Client: The target is an HTH cro/C1-type domain-containing protein from Alphaproteobacteria.

Target sequence: MKPQFVTTPSGEEMVLLSRADYDTLIDIAAEAEEDAADVAMFDARMADPEGREPLPQPVSEAILKQRVSLLKAIRLWRELGQQEVAAAAEISQGFLSDLENRKRKLTPDIARKLARVLDVPDRWLV

Starting minibinder sequence: MTREELLEAVKILIEEAKQNKEGAYMVFLYALGKFFKDEEYQLRVNRALAKNLRNAKKAVEEVRKIIEEYEQ

Modelled complex:
């Protein structure tokens, strides 16, 4: 990148960049901010004694070996059916199926309901 | 836990983090505790992963280097 500097009539220094170079700088800054947020989240989890506790072994192994979503792994671990969990959470079975198959984003409100129905800490799903 | 299983956990974390970063992290904690018995190595791998959540190849490469150092 080779920026060009321009001074306005009022004496203000400005920088001329191609649109592509500008877009590149904005993308780099956005990625750096996201990376910093991810590191901060991971550091906060490591500093919290409860945040350092791994998932139960059956849940972790279902995700790692069977490639199921975390939500589905927890439901199967609790030995609950899709229909009964959906009913208790006041959502349709199809909506729960979409959540478990990663076809729909798990909102914080629904995640908290599901955590209560599945009897797990909110942080496992939020 | 084998080296290959830990590296697979890194890939799974990156894929799950597209939807749920916290849940993906909890799966990774399981793998870290099974492979590394040294908390400093767990922290190094944790930070290497967090910095590379959007670049699976780089994340795997960095974790592999840490594994190689740990096993020596």
């Amino acid at each position: 990148m080779k920026p060009q500097f321009v001074t306005t009539p009022s004496g203000e220094e400005m920088v001329l960049l191609s649109r592509a170079d500008y877009d590149t700088l904005i993308d780099i800054a956005a990625e750096a901010e996201e990376d910093a947020a991810d590191v901060a989240m991971f550091d906060a989890r490591m500093a919290d004694p409860e945040g350092r506790e791994p998932l139960p072994q059956p849940v972790s192994e279902a995700i790692l070996k069977q490639r199921v979503s975390l939500l589905k792994a927890i439901r199967l671990w609790r030995e609950l059916g899709q229909q009964e969990v959906a009913a208790a959470a006041e959502i349709s079975q199809g909506f729960l199926s979409d959540l478990e198959n990663r076809k729909r984003k798990l909102t914080p409100d629904i995640a908290r309901k599901l955590a209560r129905v599945l009897d797990v800490p909110d942080r496992w799903l939020v | 836990m084998t080296r290959e299983e830990l590296l697979e956990a890194v890939k799974i974390l990156i894929e799950e983090a597209k939807q749920n970063k916290e849940g993906a992290y909890m799966v990774f904690l399981y793998a870290l505790g099974k492979f590394f018995k040294d908390e400093e190595y767990q922290l190094r791998v944790n930070r290497a992963l967090a910095k590379n959540l959007r670049n699976a190849k780089k994340a795997v490469e960095e974790v592999r280097k840490i594994i190689e150092e740990y096993e020596q």

Consultant: Every structure and every verdict on binding here is a prediction, not a measurement.

Client: What does Lys51 to His do in the binder's third helix?

Consultant: It is predicted to be tolerated. Lysine only grazes target Asp35 and Val39, while histidine rests against Val39 with no clear benefit. The starting design remains the current lead.

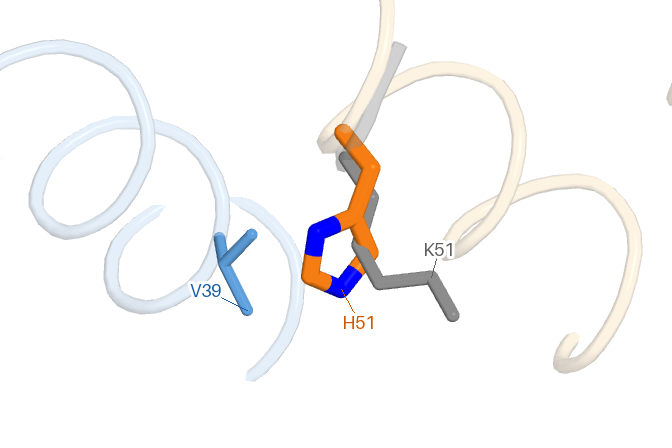
Lys51 to His, with the old side chain in gray, the new one in orange and target Val39 in blue. Dashes in these pictures mark polar contacts in a single prediction; only those that persist from model to model count as bonds in the text.

Client: And Asn20 to Thr, in the loop after the first helix?

Consultant: The modelled interface improves, and this mutant becomes the current lead. Asparagine skims target Leu70, Trp124, Leu125 and Val126, whereas threonine settles against Leu70 and Leu125. Binder Gln19 gains contact with target Leu106, and binder Lys21 and Glu22 form backbone hydrogen bonds with target Val126. Threonine's methyl group probably suits the leucines, and its branched shape may steady the loop.

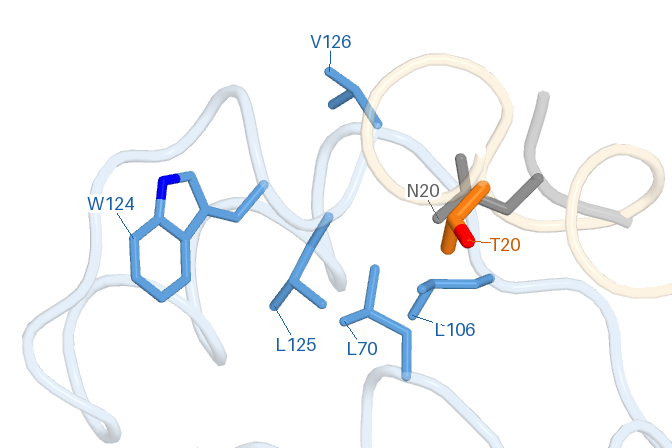
Asn20 to Thr, with target Leu70, Leu106, Trp124, Leu125 and Val126.

Client: What about Arg54 to Tyr, in the loop after the third helix?

Consultant: That is predicted to be damaging. Arginine forms salt bridges with target Glu31 and Glu34, while tyrosine merely brushes Glu34. Binder Lys21 also loses its backbone bond to target Val126. This acidic patch seems to prefer a positive partner.

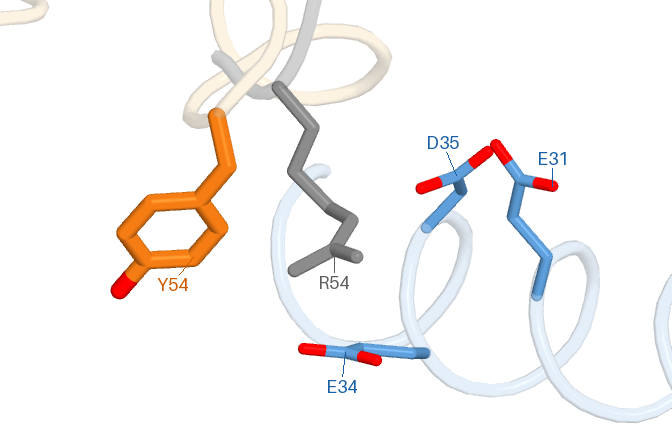
Arg54 to Tyr, with target Glu31, Glu34 and Asp35.

Client: How does Tyr30 to Asn fare in the second helix?

Consultant: The modelled interface deteriorates. Tyrosine lies across target Gln57, Ser60, Glu61 and Leu64 and hydrogen bonds to Glu61. Asparagine touches target Pro54 and bonds to Ser60, apparently too little to replace the ring's broad coverage.

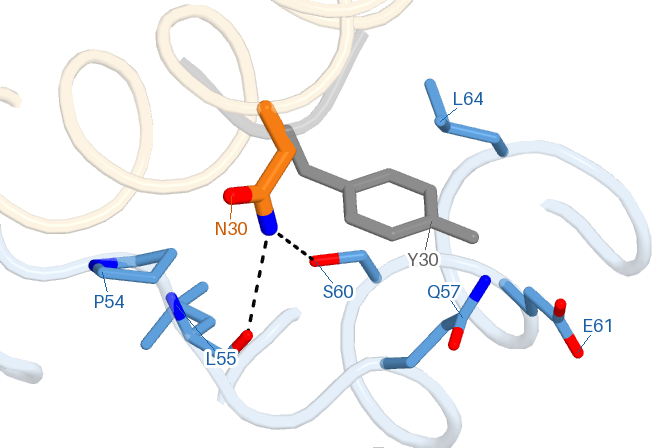
Tyr30 to Asn, with target Pro54, Gln57, Ser60, Glu61 and Leu64.

Client: And Tyr25 to Glu, in the same helix?

Consultant: It is predicted to be severely damaging. Tyrosine sits against target Phe42, Arg45 and Met46 and hydrogen bonds to the Met46 backbone. The mutant cannot be placed reliably, so its contacts are unknown, but a carboxylate plausibly suits this largely hydrophobic surface poorly.

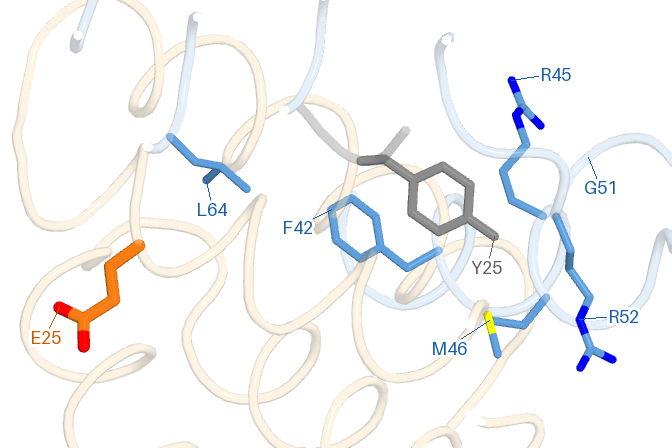
Tyr25 to Glu, overlaid on the earlier pose, with target Phe42, Arg45 and Met46.

Client: What happens with Arg47 to Met plus Ala50 to Gly, in the third helix?

Consultant: The modelled interface deteriorates sharply, leaving no trustworthy arrangement of the complex. In the current lead, Arg47 pairs with target Asp43, and Ala50 nestles against target Val39 and Phe42. Losing the charge, losing the methyl group or loosening the helix with glycine could each contribute.

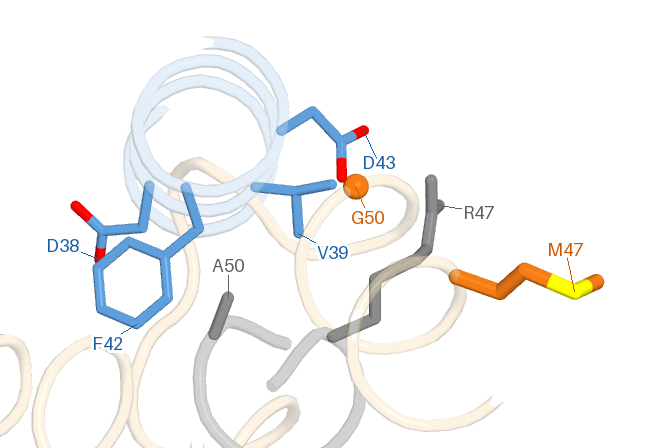
Arg47 to Met and Ala50 to Gly, overlaid on the earlier pose, with target Val39, Phe42 and Asp43.

Client: And Val45 to Ala, also in the third helix?

Consultant: The modelled interface improves greatly, making this the current lead, with Thr20 retained. Neither side chain keeps contact with the target, so direct contacts do not explain the gain. Elsewhere, binder Leu13 now meets target Leu64, and binder Glu16 meets target Ser69. A smaller residue may let the binder's helices settle differently.

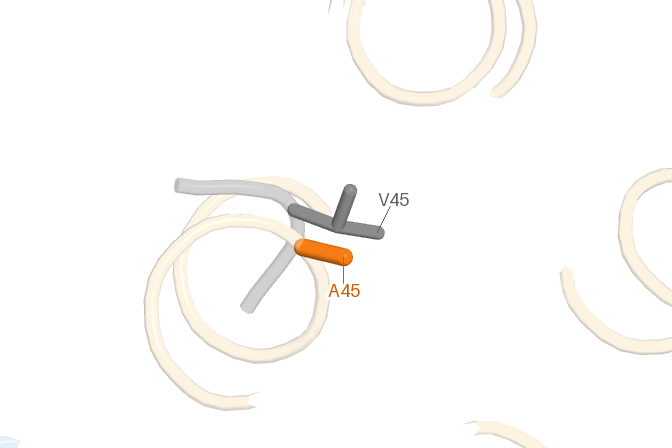
Val45 to Ala, with no target residue near enough to draw.

Client: What about Gln19 to Lys in the first helix, with Asn46 to His in the third?

Consultant: The pair is predicted to be tolerated, but is not carried forward. Glutamine bonds to the backbone of target Leu99 and Arg104 and touches Leu106; lysine instead lies against target Arg102. Histidine keeps asparagine's contact with target Phe42. New contacts from binder Met26 and Leu29 around target Pro54 may offset the losses.

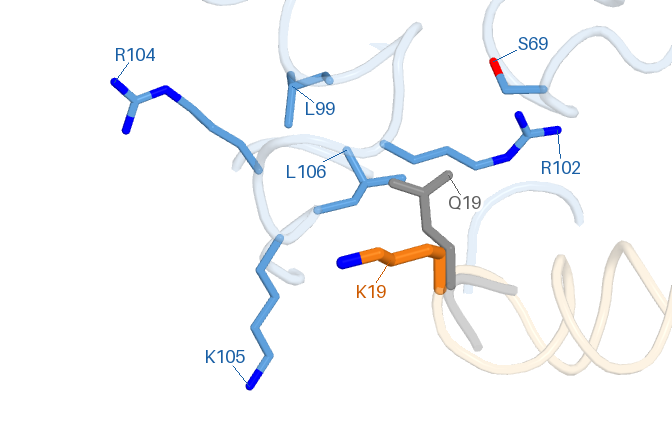
Gln19 to Lys, with target Leu99, Arg102, Arg104 and Leu106.

Client: How does Tyr30 to Lys compare?

Consultant: It is predicted to be highly damaging. Lysine reaches target Pro54 and Gln57 but gives up tyrosine's contacts with Ser60, Glu61 and Leu64. No salt bridge to target Glu61 appears, so an opposite charge nearby does not guarantee a pairing.

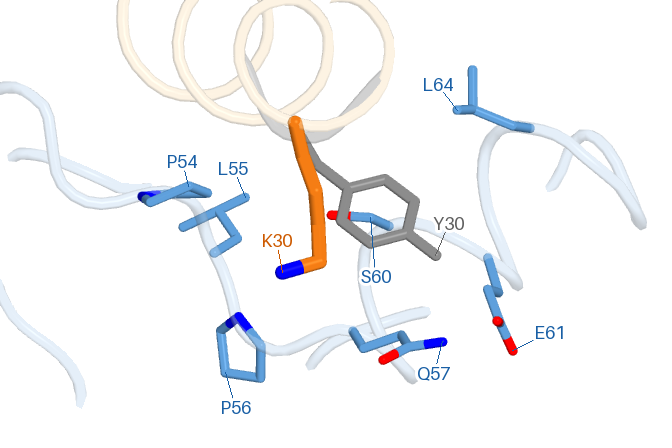
Tyr30 to Lys, with target Pro54, Gln57, Ser60, Glu61 and Leu64.

Client: And Glu16 to Ala in the first helix, with Glu22 to Asp in the second?

Consultant: The modelled interface holds about level, and the current lead stays. Alanine touches target Ile63 but loses glutamate's salt bridge to Arg102 and bond to the Leu70 backbone. Binder Gln19 picks up a bond to that backbone, perhaps compensating. Aspartate preserves both the salt bridge to target Arg45 and the backbone bond to Val126.

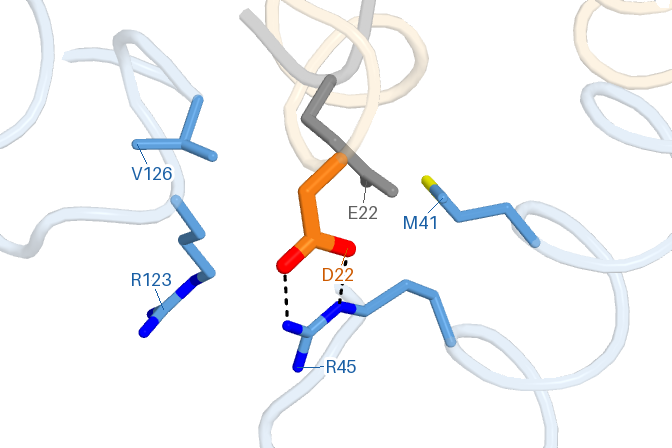
Glu22 to Asp, with target Met41, Arg45, Arg123 and Val126.

Client: What does Lys21 to Ser do at the start of the second helix?

Consultant: The modelled interface deteriorates badly. Lysine makes a salt bridge with target Asp38 and a backbone bond with Val126, while serine hardly reaches Val126. Binder Gln19 also loses its hold on target Leu99 and Leu106. The long, positive side chain probably anchors this whole region.

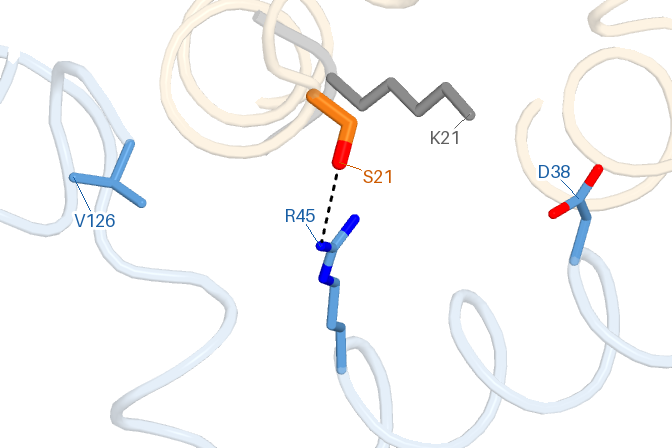
Lys21 to Ser, with target Asp38, Arg45 and Val126.

Client: What about Tyr30 to Leu, with Leu53 to Tyr in the loop after the third helix?

Consultant: Together they are predicted to be very damaging. Binder Leu30 keeps contact with target Gln57 and Ser60 but loses Glu61 and Leu64, while position 53 touches target Asp38 either way. A new salt bridge from binder Lys34 to target Glu61 does not rescue the mutant. Losing Tyr30 is the likelier cause, given the single edits there, though Tyr53 may contribute.

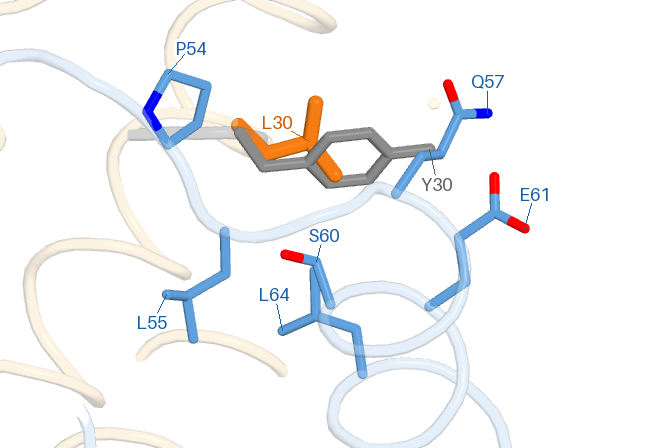
Tyr30 to Leu, with target Gln57, Ser60, Glu61 and Leu64.

Client: And Ile12 to Val with Leu13 to Asp, in the first helix?

Consultant: The modelled interface deteriorates steeply, and the mutant has no dependable placement. Both original residues lean on target Leu64, and binder Ile12 also meets target Arg67. Putting a charge into this hydrophobic contact is probably costly, but that cannot be separated from shortening the isoleucine.

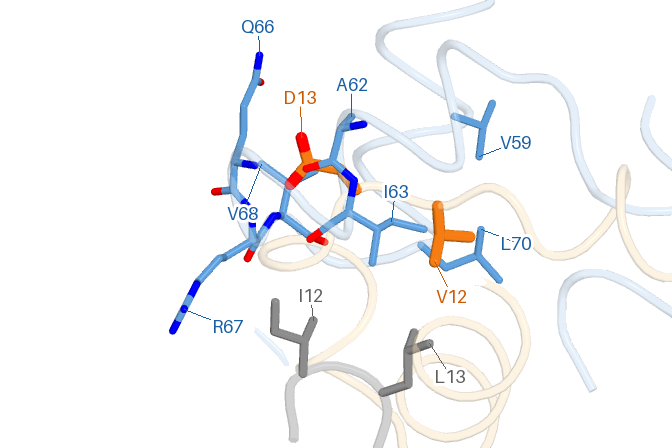
Ile12 to Val and Leu13 to Asp, overlaid on the earlier pose, with target Ile63, Arg67 and Leu70.

Client: How about Thr20 to Asp with Glu22 to Lys?

Consultant: This mutant is predicted to be strongly damaging. Threonine's packing against target Leu70 and Leu125 dwindles to a faint touch on Leu70. Lysine puts a positive charge beside target Arg45, where glutamate has a salt bridge, and the backbone bonds to target Val126 disappear. Either mismatch could be responsible.

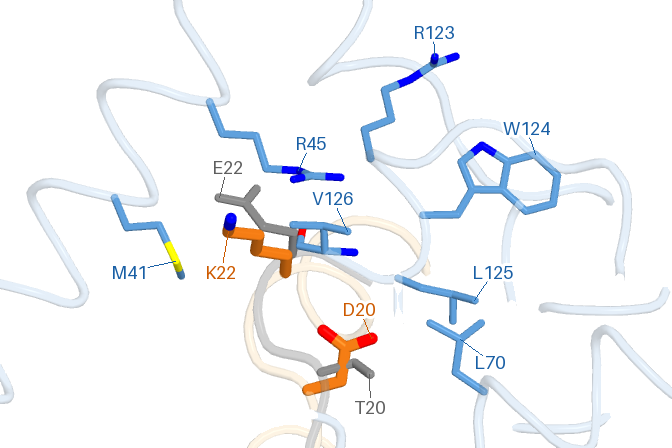
Thr20 to Asp and Glu22 to Lys, with target Arg45, Leu70, Leu125 and Val126.

Client: What does Glu39 to Met do in the third helix?

Consultant: The modelled interface deteriorates drastically. Glutamate forms a salt bridge with target Arg52, which neutral methionine cannot make. That pairing may help orient the binder, although the mutant's position is too uncertain to show what changes.

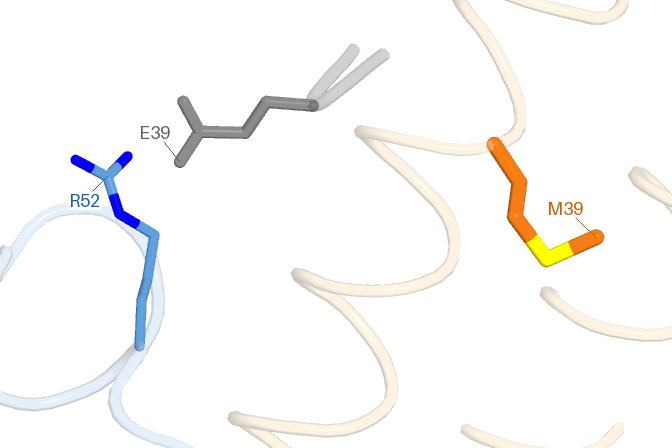
Glu39 to Met, overlaid on the earlier pose, with target Arg52.

Client: And Glu22 to Gln with Asn46 to His?

Consultant: These edits are predicted to be tolerated, leaving the current lead in place. Glutamine replaces the salt bridge to target Arg45 with a hydrogen bond and keeps the backbone bond to Val126. Histidine again preserves contact with target Phe42. Binder position 22 seems not to require a negative charge.

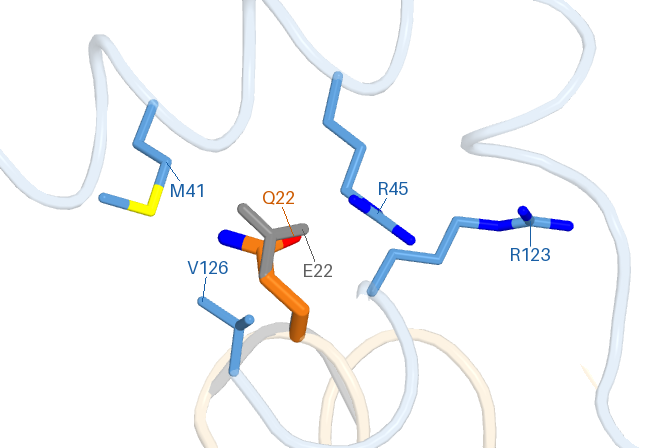
Glu22 to Gln, with target Met41, Arg45, Arg123 and Val126.

Client: What about Glu15 to Lys in the first helix, with Tyr30 to Gln?

Consultant: The modelled interface deteriorates. Glutamate scarcely meets target Arg102, while lysine presses a like charge against it. Glutamine trades tyrosine's broad packing and bond to target Glu61 for contact with Pro54 and bonds to Ser60 and the Leu55 backbone. Both edits may cost something.

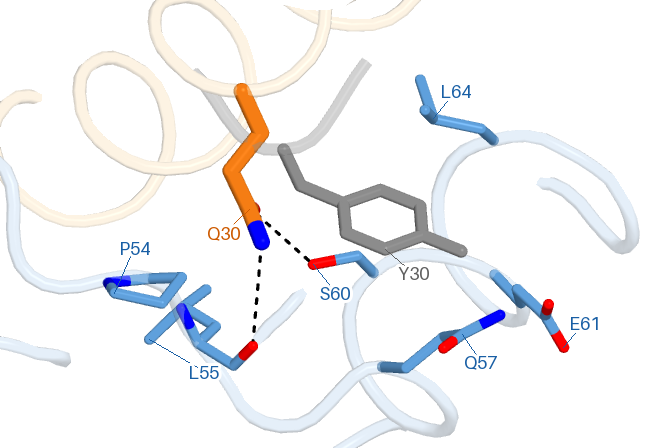
Tyr30 to Gln, with target Pro54, Leu55, Ser60, Glu61 and Leu64.

Client: And Glu22 to Ser with Gly33 to Ala, both in the second helix?

Consultant: The pair is predicted to be advantageous and becomes the current lead. Serine swaps the salt bridge to target Arg45 for a hydrogen bond, keeps the backbone bond to Val126 and adds a bond to the Arg123 backbone. Binder position 33 has no lasting target contact either way, but alanine may stabilize the helix. Neither edit can take the credit alone.

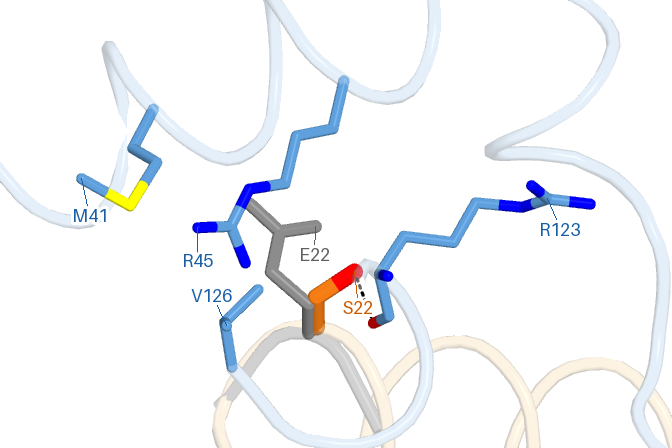
Glu22 to Ser, with target Met41, Arg45, Arg123 and Val126.

Client: Which design comes out best overall?

Consultant: The one combining Asn20 to Thr, Glu22 to Ser, Gly33 to Ala and Val45 to Ala. Its interface is confidently modelled and predicted to be far better than the starting one.

Final sequence: MTREELLEAVKILIEEAKQTKSGAYMVFLYALAKFFKDEEYQLRANRALAKNLRNAKKAVEEVRKIIEEYEQ

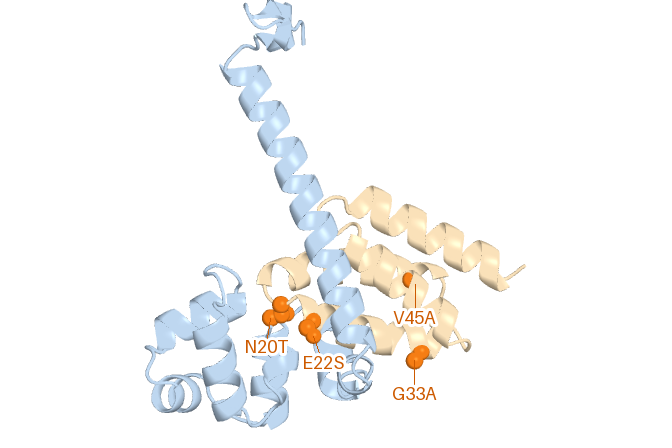
The final complex, with the target in pale blue, the binder in pale orange and side chains that differ from the start as orange spheres.

Client: So what does this target want from a binder?

Consultant: The predictions favor tyrosines at binder positions 25 and 30, the first against target Phe42 and the second spanning target Gln57 to Leu64 and bonding to Glu61. They also favor hydrophobic residues at binder positions 12 and 13 against target Leu64, and threonine at 20 beside target Leu125.

Around that packing, they favor complementary charges: binder Lys21 for target Asp38, and binder Arg54 for the acidic patch around target Glu34. Binder Arg47 and Ala50 look worth keeping, though they are only edited together. So does binder Glu39, even though its salt bridge is absent from the final model. Position 22 suits a neutral polar or acidic partner for target Arg45. Away from the target, alanine is favored at binder position 45, and possibly at 33.

The predictions argue against replacing either tyrosine with the nonaromatic residues tried, putting carboxylates on hydrophobic contacts, or placing lysine at binder positions 15 or 22 beside target arginines, although those lysines appear only in paired edits.